Mutations in a minibinder against an ABM domain-containing protein

A proline near the end of the target chain lies in a loop between a helix and a strand, and all three elements contribute to the site examined here. The target is an ABM domain-containing protein from Gammaproteobacteria, possibly represented by just one domain, and the binder is a helical miniprotein of 71 residues. All structures and binding outcomes below come from computation, not from measurement.

Target sequence: MIVIRIRLKVDQENKHALLTHLKTEVQKNKTLSGCLTYSLYQDVSESNTYLLYEEWDNLESFNLYKNSAEFQKIMIALSPLLAGPPDSVYYDSEIVGP

Starting binder sequence: SLEGLGRDADFLYYLVKALYKEIEDNPDLAERFKKAFDELIEQYLEGKITWEELIRKILEVHEELKEEAEQ

Predicted starting complex, target first:
């Protein structure tokens, strides 16, 4: 299972635009083949910091998404909205409980 | 050339790949975009521009090249 966590920072003036794009992406990606989880969370201590959390059943399904035209469009749309580089980590993981 | 960027390279790789795809059928424009991108990355790594300035300038160069291709 591929687990992705992406920490995003956004200035206050760009927050609404960022959330509009990502809320749409979350709803759309819930139906993608091999996408197990696609969720956006806000840091309760830092209101301009968000966590994008993804789970994919395998690397192939993740790579199909990353090569899609929709992903390319969201990358371009988000790029001017971020206050700094995203902090992205990819894990190859197994569920150990429950 | 994304060397030296560490984890910042992941987002930039996918952004530039998306932008490059829109002009890749014109080798002159694709080469000019790559050259401009490499120069901007160097400025960013040297601390001469911020992340926001880097992204803004990448998008500006791409838009200018796209408009030139449409003439």
């Amino acid at each position: 299972m591929i687990v992705i966590r992406i920490r995003l920072k956004v200035d206050q003036e760009n927050k609404h635009a960022l959330l509009t794009h990502l809320k749409t992406e979350v709803q759309k990606n819930k139906t993608l083949s091999g996408c197990l989880t696609y969720s956006l969370y806000q840091d309760v201590s830092e209101s301009n910091t968000y966590l994008l959390y993804e789970e994919w059943d395998n690397l192939e399904s993740f790579n199909l998404y990353k090569n899609s035209a929709e992903f390319q469009k969201i990358m371009i749309a988000l790029s001017p909205l971020l206050a700094g580089p995203p902090d992205s980590v990819y894990y190859d993981s197994e569920i150990v409980g429950p | 050339s994304l060397e030296g960027l560490g984890r910042d390279a992941d987002f930039l790789y996918y952004l530039v790949k998306a932008l490059y795809k829109e002009i890749e059928d014109n080798p002159d424009l694709a080469e000019r975009f790559k050259k401009a991108f490499d120069e901007l990355i160097e400025q960013y790594l040297e601390g001469k521009i911020t992340w926001e300035e880097l992204i803004r300038k990448i998008l500006e160069v791409h838009e200018e090249l796209k408009e030139e291709a449409e003439q």

In the starting model, the binder's first helix lies along the target's helical surface, with binder Phe11 reaching across to that proline, Pro86. The binder's third helix meets the target from Ser79 to Pro86, and an early binder loop approaches target Pro85 and Asp87. Each round mutates the working design, meaning the best so far, and is compared with it.

Round 1. If the binder undergoes D10W/F11Y, its complex with the target is predicted to form far less readily. Binder Asp10 normally hydrogen-bonds to target Tyr90, while Phe11 rests against target Met75, Ser79, Leu82 and Pro86. The mutant yields no reliable bound model, so its contacts are unknown. A bulky indole replacing the carboxylate, or a hydroxyl entering a largely nonpolar patch, could be responsible. The starting design is retained.

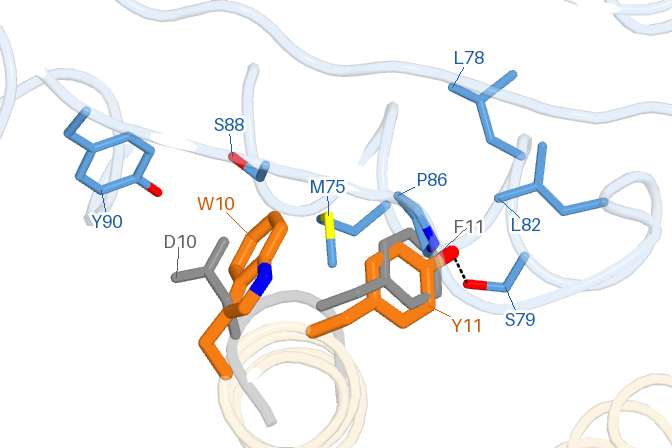
D10W/F11Y near target Met75, Pro86 and Tyr90, with old side chains in gray, new ones in orange and target residues in blue. In every panel, a dashed line is a polar contact in that particular model; the description keeps to bonds found in a majority of the models.

Round 2. The predicted binding outlook for Y14D is neutral. Binder Tyr14 lies against target Lys66, Phe71 and Met75. Aspartate still touches the latter two and forms a salt bridge with Lys66, which may compensate for the missing ring. With no net gain, tyrosine stays.

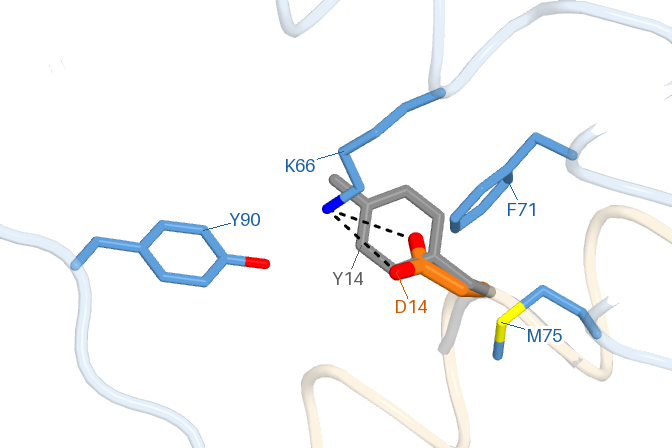
Y14D beside target Lys66, Phe71 and Met75.

Round 3. In the presence of E52K, modelled binding to the target appears enhanced. Glu52, in the binder's third helix, sits close to the like-charged target Asp11. Lysine forms a salt bridge with that aspartate and preserves the contact with target Ala83. Turning repulsion into attraction is the likely source of the gain, and E52K enters the working design.

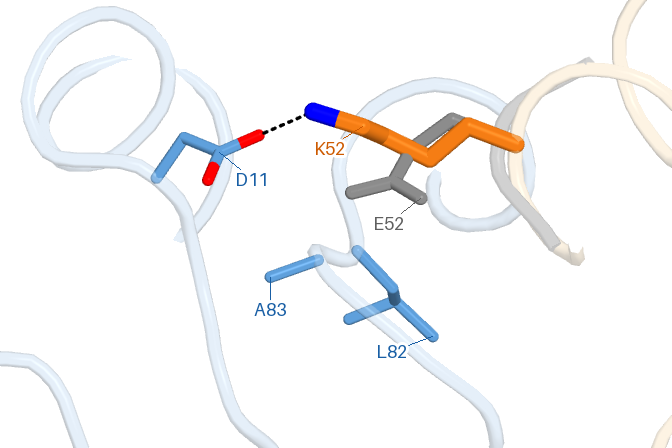
E52K beside target Asp11, Leu82 and Ala83.

Round 4. Predicted affinity after D28V stands level with that of the working design. Position 28 is in the binder's second helix, where neither aspartate nor valine makes a persistent contact with the target. Removing a charge away from the interface seems to matter little, and the mutation is not kept.

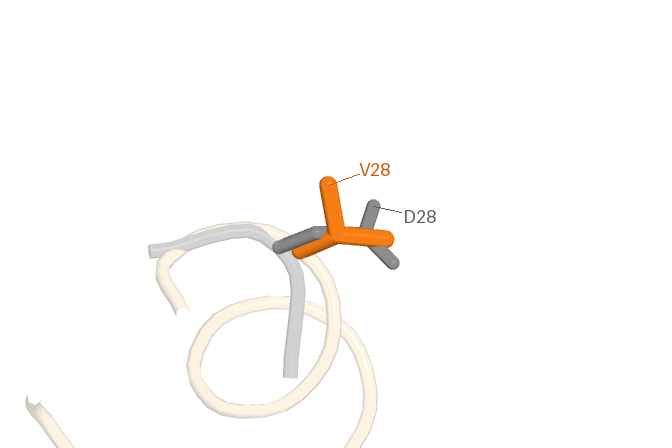
D28V, with no target residue near enough to be drawn.

Round 5. Against the target, F11L is expected to make a worse binder. Of the surface covered by binder Phe11, leucine retains only target Pro86, giving up Met75, Ser79 and Leu82. Binder Asp10 gains a hydrogen bond to target Ser88, and binder Ile55 reaches target Pro80, but these evidently do not compensate. Leucine is probably too small to span the patch, and Phe11 remains.

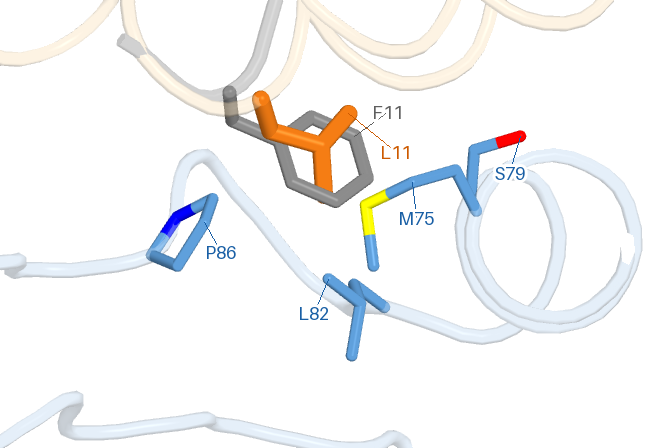
F11L among target Met75, Ser79, Leu82 and Pro86.

Round 6. With E22M, the complex is predicted to form about as readily as before. Binder Glu22, toward the end of the first helix, only grazes target Ile76, and methionine does the same. A nonpolar side chain apparently finds little to cover from here, so the working design is unchanged.

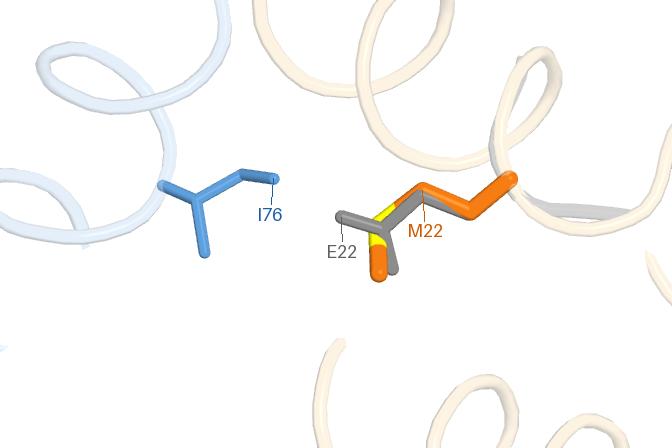
E22M near target Ile76.

Round 7. For F11M/L59M, the computed binding outlook is negative. Binder Met11 reaches the same target residues as phenylalanine, though a flexible chain may fit them less snugly than a flat ring. Binder Leu59 rests on target Pro80, whereas Met59 leaves it and merely brushes Ile76; binder Ile55 picks up a Pro80 contact. Either mutation could account for the decline, and both are discarded.

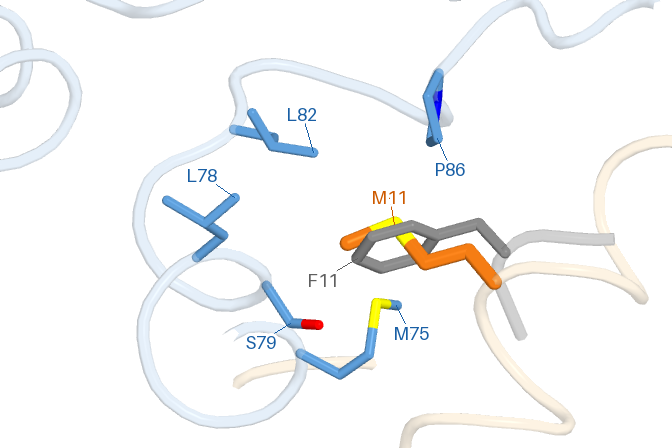
F11M among target Met75, Ser79, Leu82 and Pro86.

Round 8. With E22S in place, predicted binding appears unaffected. The short serine loses the faint contact that binder Glu22 makes with target Ile76, which suggests that this contact contributes little. The working design keeps glutamate.

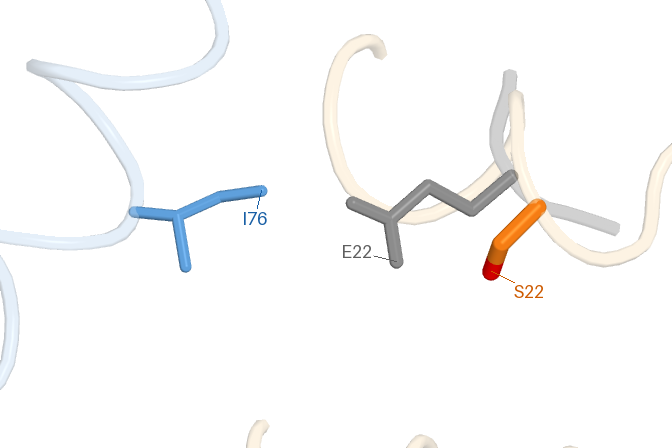
E22S near target Ile76.

Round 9. Modelled affinity after L59I falls below that of the working design. Both leucine and isoleucine at this third-helix position of the binder lie against target Pro80, so the contacts do not explain the loss. Isoleucine branches closer to the backbone, which may suit the helix or the local fit less well. Leu59 is retained.

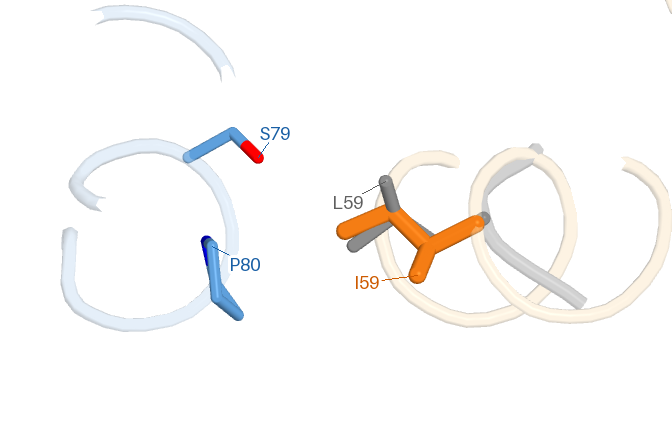
L59I beside target Ser79 and Pro80.

Round 10. R7Y/L59M makes for a worse binder in the prediction. Arg7, in the binder's early loop, forms a salt bridge with target Asp87; uncharged tyrosine cannot, and only skims target Pro86 and Ser88. Binder Met59 again loses target Pro80, making marginal contact with Ile76 and Ser79. Both losses are plausible causes, and the pair is dropped without their effects being separated.

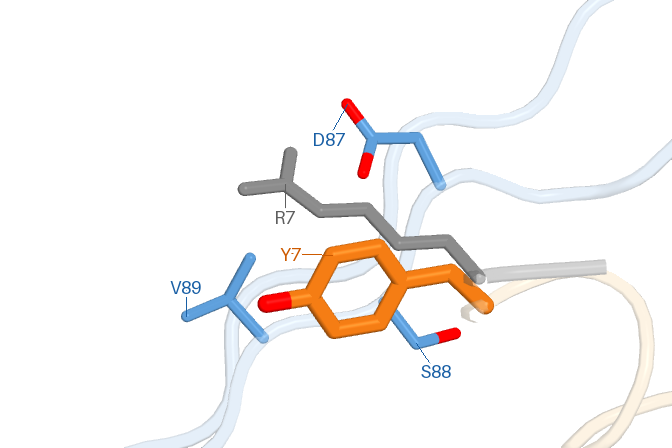
R7Y near target Asp87, Ser88 and Val89.

Round 11. If the binder carries Y14I, the complex is expected to form less readily. Isoleucine still contacts target Lys66, Phe71 and Met75, but lacks the hydrogen bond to Lys66 that binder Tyr14 makes in the current model. Since aspartate is tolerated here, the difficulty may be a wholly nonpolar side chain beside the lysine's charge. Tyr14 stays.

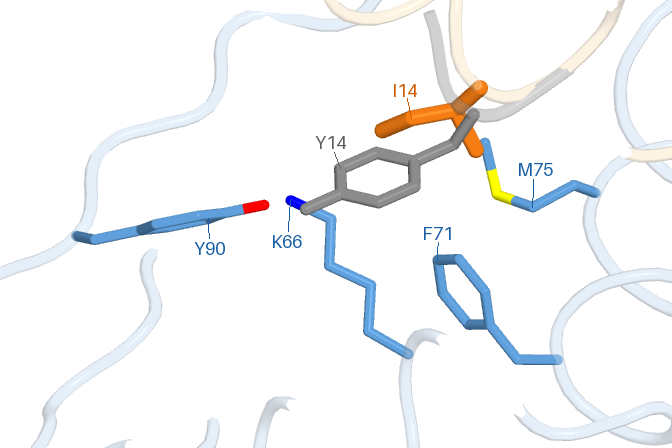
Y14I beside target Lys66, Phe71 and Met75.

Round 12. The predicted outlook for binding with L19I/E22A is negative. Binder Leu19 lies against target Ile76 and Glu22 grazes it, while neither replacement holds a lasting contact with the target. Serine at position 22 loses its contact harmlessly, so L19I is the likelier cause, although it is not tested alone. Neither mutation is carried forward.

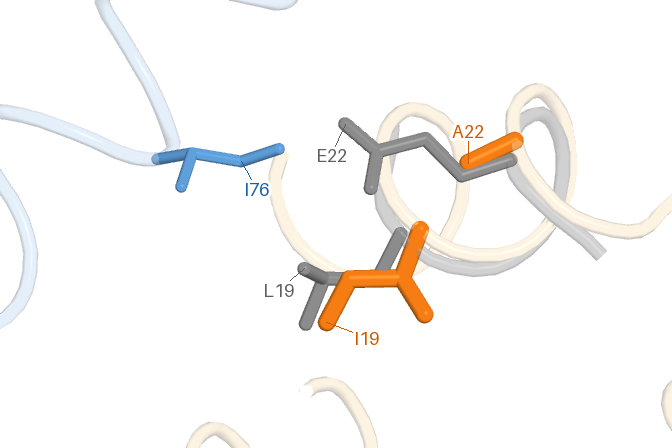
L19I/E22A near target Ile76.

Round 13. In the presence of D8G, computed binding appears stronger. Asp8, in the binder loop, rests against target Pro85; glycine instead forms a backbone-to-backbone hydrogen bond with target Pro86. Binder Arg7 loses its salt bridge to target Asp87 but lies against that residue, and binder Asp10 gains packing with target Tyr90. Glycine's small size and conformational freedom probably let the two backbones meet. D8G joins E52K in the working design.

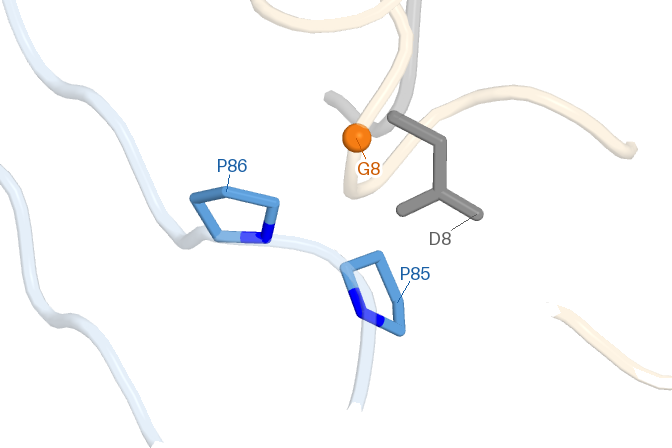
D8G beside target Pro85 and Pro86.

Round 14. Expected affinity after E22I is on a par with that of the working design. Like the glutamate it replaces in the binder, isoleucine makes only glancing contact with target Ile76. The position seems too peripheral for added hydrophobicity to help, and the mutation is set aside.

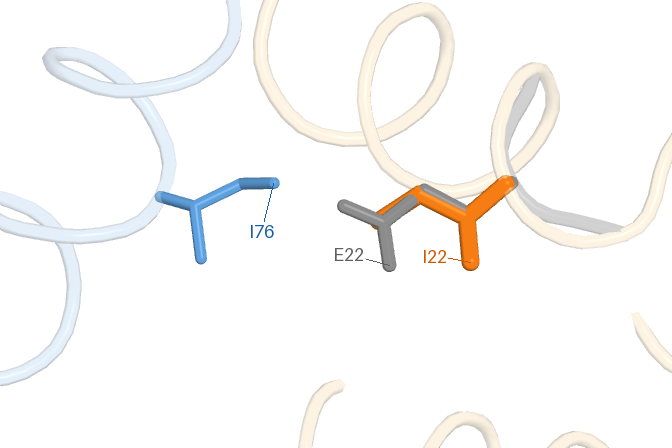
E22I near target Ile76.

Round 15. Against the target, E22W/I55H is predicted to make a far worse binder. No dependable bound arrangement emerges, so the new contacts cannot be described. In the working design, binder Ile55 sits against target Ser79, while Glu22 is at the margin. A polar imidazole at the packed position is the more natural suspect, but tryptophan is larger than anything else tried at position 22 and may contribute. Both are discarded.

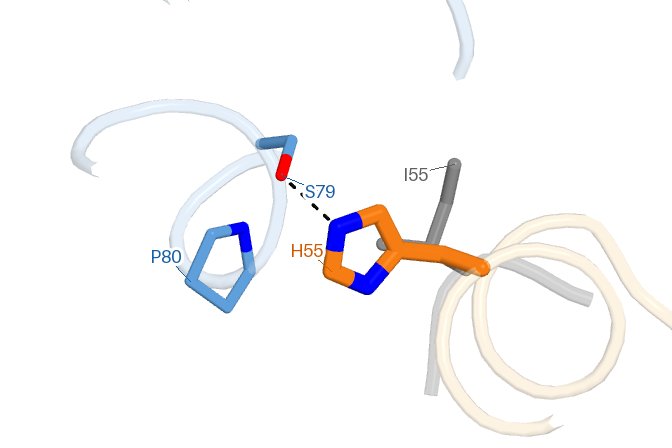
I55H beside target Ser79 and Pro80.

Round 16. With A18E, the modelled complex forms far less readily. Binder Ala18 fits against target Gln72 and Ile76, and glutamate keeps only Ile76. The disturbance spreads: binder Gly8 loses its hydrogen bond to target Pro86, Leu19 leaves target Ile76, and Leu59 leaves target Pro80, although Arg7 gains target Val89. A long, charged side chain in a space suited to a methyl group probably displaces the binder. Ala18 is retained.

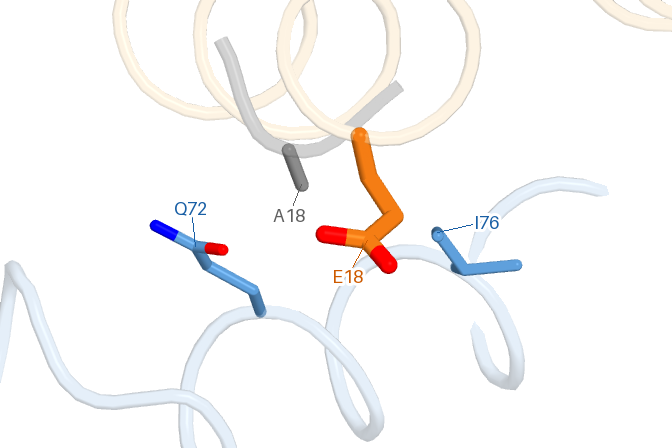
A18E beside target Gln72 and Ile76.

Round 17. For E22D, the computed binding outlook is neutral. Shortening the binder's acidic side chain removes its slight contact with target Ile76 at no evident cost, much as with serine. The working design is unchanged.

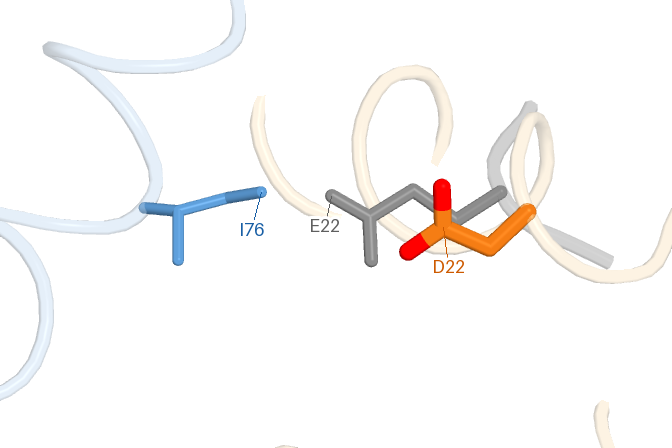
E22D near target Ile76.

Round 18. With R7K/E22Q present, predicted binding appears enhanced. Binder Arg7 lies against target Asp87 and hydrogen-bonds to the backbone of Pro85. Lysine gives up that bond, contacts both residues and restores the salt bridge to Asp87, while binder Asp10 gains a hydrogen bond to target Ser88. Binder Gln22, like glutamate, only grazes target Ile76. R7K is therefore the likelier contributor, though it is not isolated. Both mutations enter the working design.

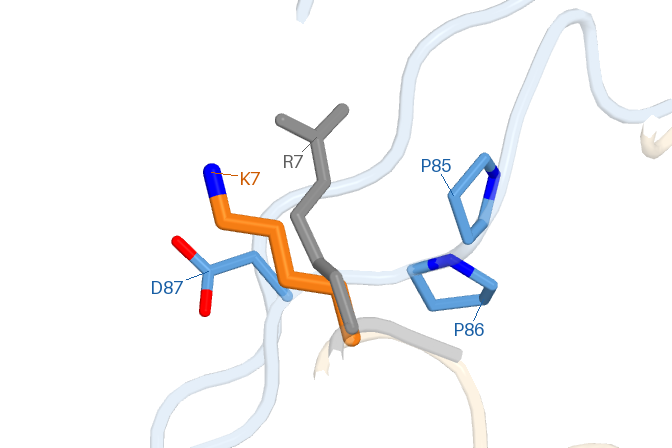
R7K beside target Pro85, Pro86 and Asp87.

Round 19. Predicted affinity after Y14N stands level with that of the working design. Binder Asn14 keeps tyrosine's contacts with target Phe71 and Met75 but loses Lys66. Binder Lys7 also loses its salt bridge to target Asp87, and Asp10 touches target Ser88 without hydrogen-bonding to it. The contacts do not explain why these losses are tolerated, but they suggest that none is indispensable. Tyr14 is kept.

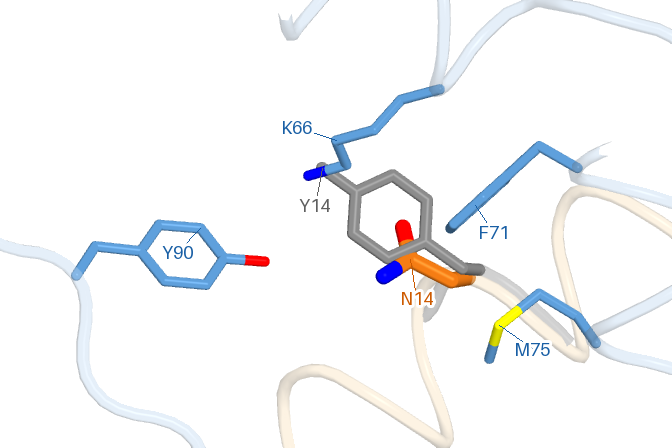
Y14N near target Lys66, Phe71 and Met75.

The best design overall comes from round 18 and carries R7K/D8G/E22Q/E52K. It is predicted to bind far better than the starting design, and its interface is modelled with confidence.

Final binder sequence: SLEGLGKGADFLYYLVKALYKQIEDNPDLAERFKKAFDELIEQYLEGKITWKELIRKILEVHEELKEEAEQ

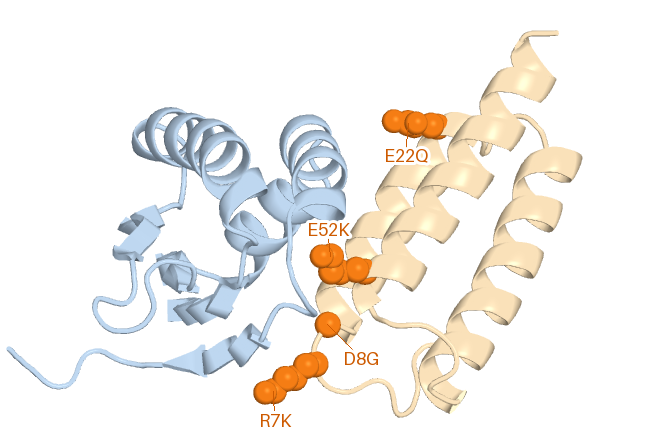
The final complex, with the target in pale blue, the binder in pale orange and the side chains that differ from the start as orange spheres.

Against this target, the predictions favor a closely fitted nonpolar center. Binder position 11 does best with phenylalanine spanning target Met75, Ser79, Leu82 and Pro86. Position 18 suits a small alanine against target Gln72 and Ile76, and position 59 suits leucine against Pro80. The favored model also retains binder Leu19 on target Ile76 and Ile55 on Ser79, each mutated only as part of a pair. Binder Leu15, Lys17 and Trp51 contact the target too, but are untested.

Around that center, the predictions favor lysine at binder position 52 opposite target Asp11, and glycine at position 8 for a backbone bond to target Pro86. Binder Lys7 facing target Asp87, and Asp10 bonding to target Ser88 and Tyr90, have less direct support. Binder position 14 accepts tyrosine, aspartate or asparagine, all of which bear a polar group. Position 22 tolerates varied side chains, and position 28 makes no steady contribution to the interface.

The modelled outcomes argue most strongly against glutamate at binder position 18 and against the pairs D10W/F11Y and E22W/I55H. They also disfavor an acidic side chain facing target Asp11, leucine at binder position 11, and isoleucine at binder positions 14 and 59.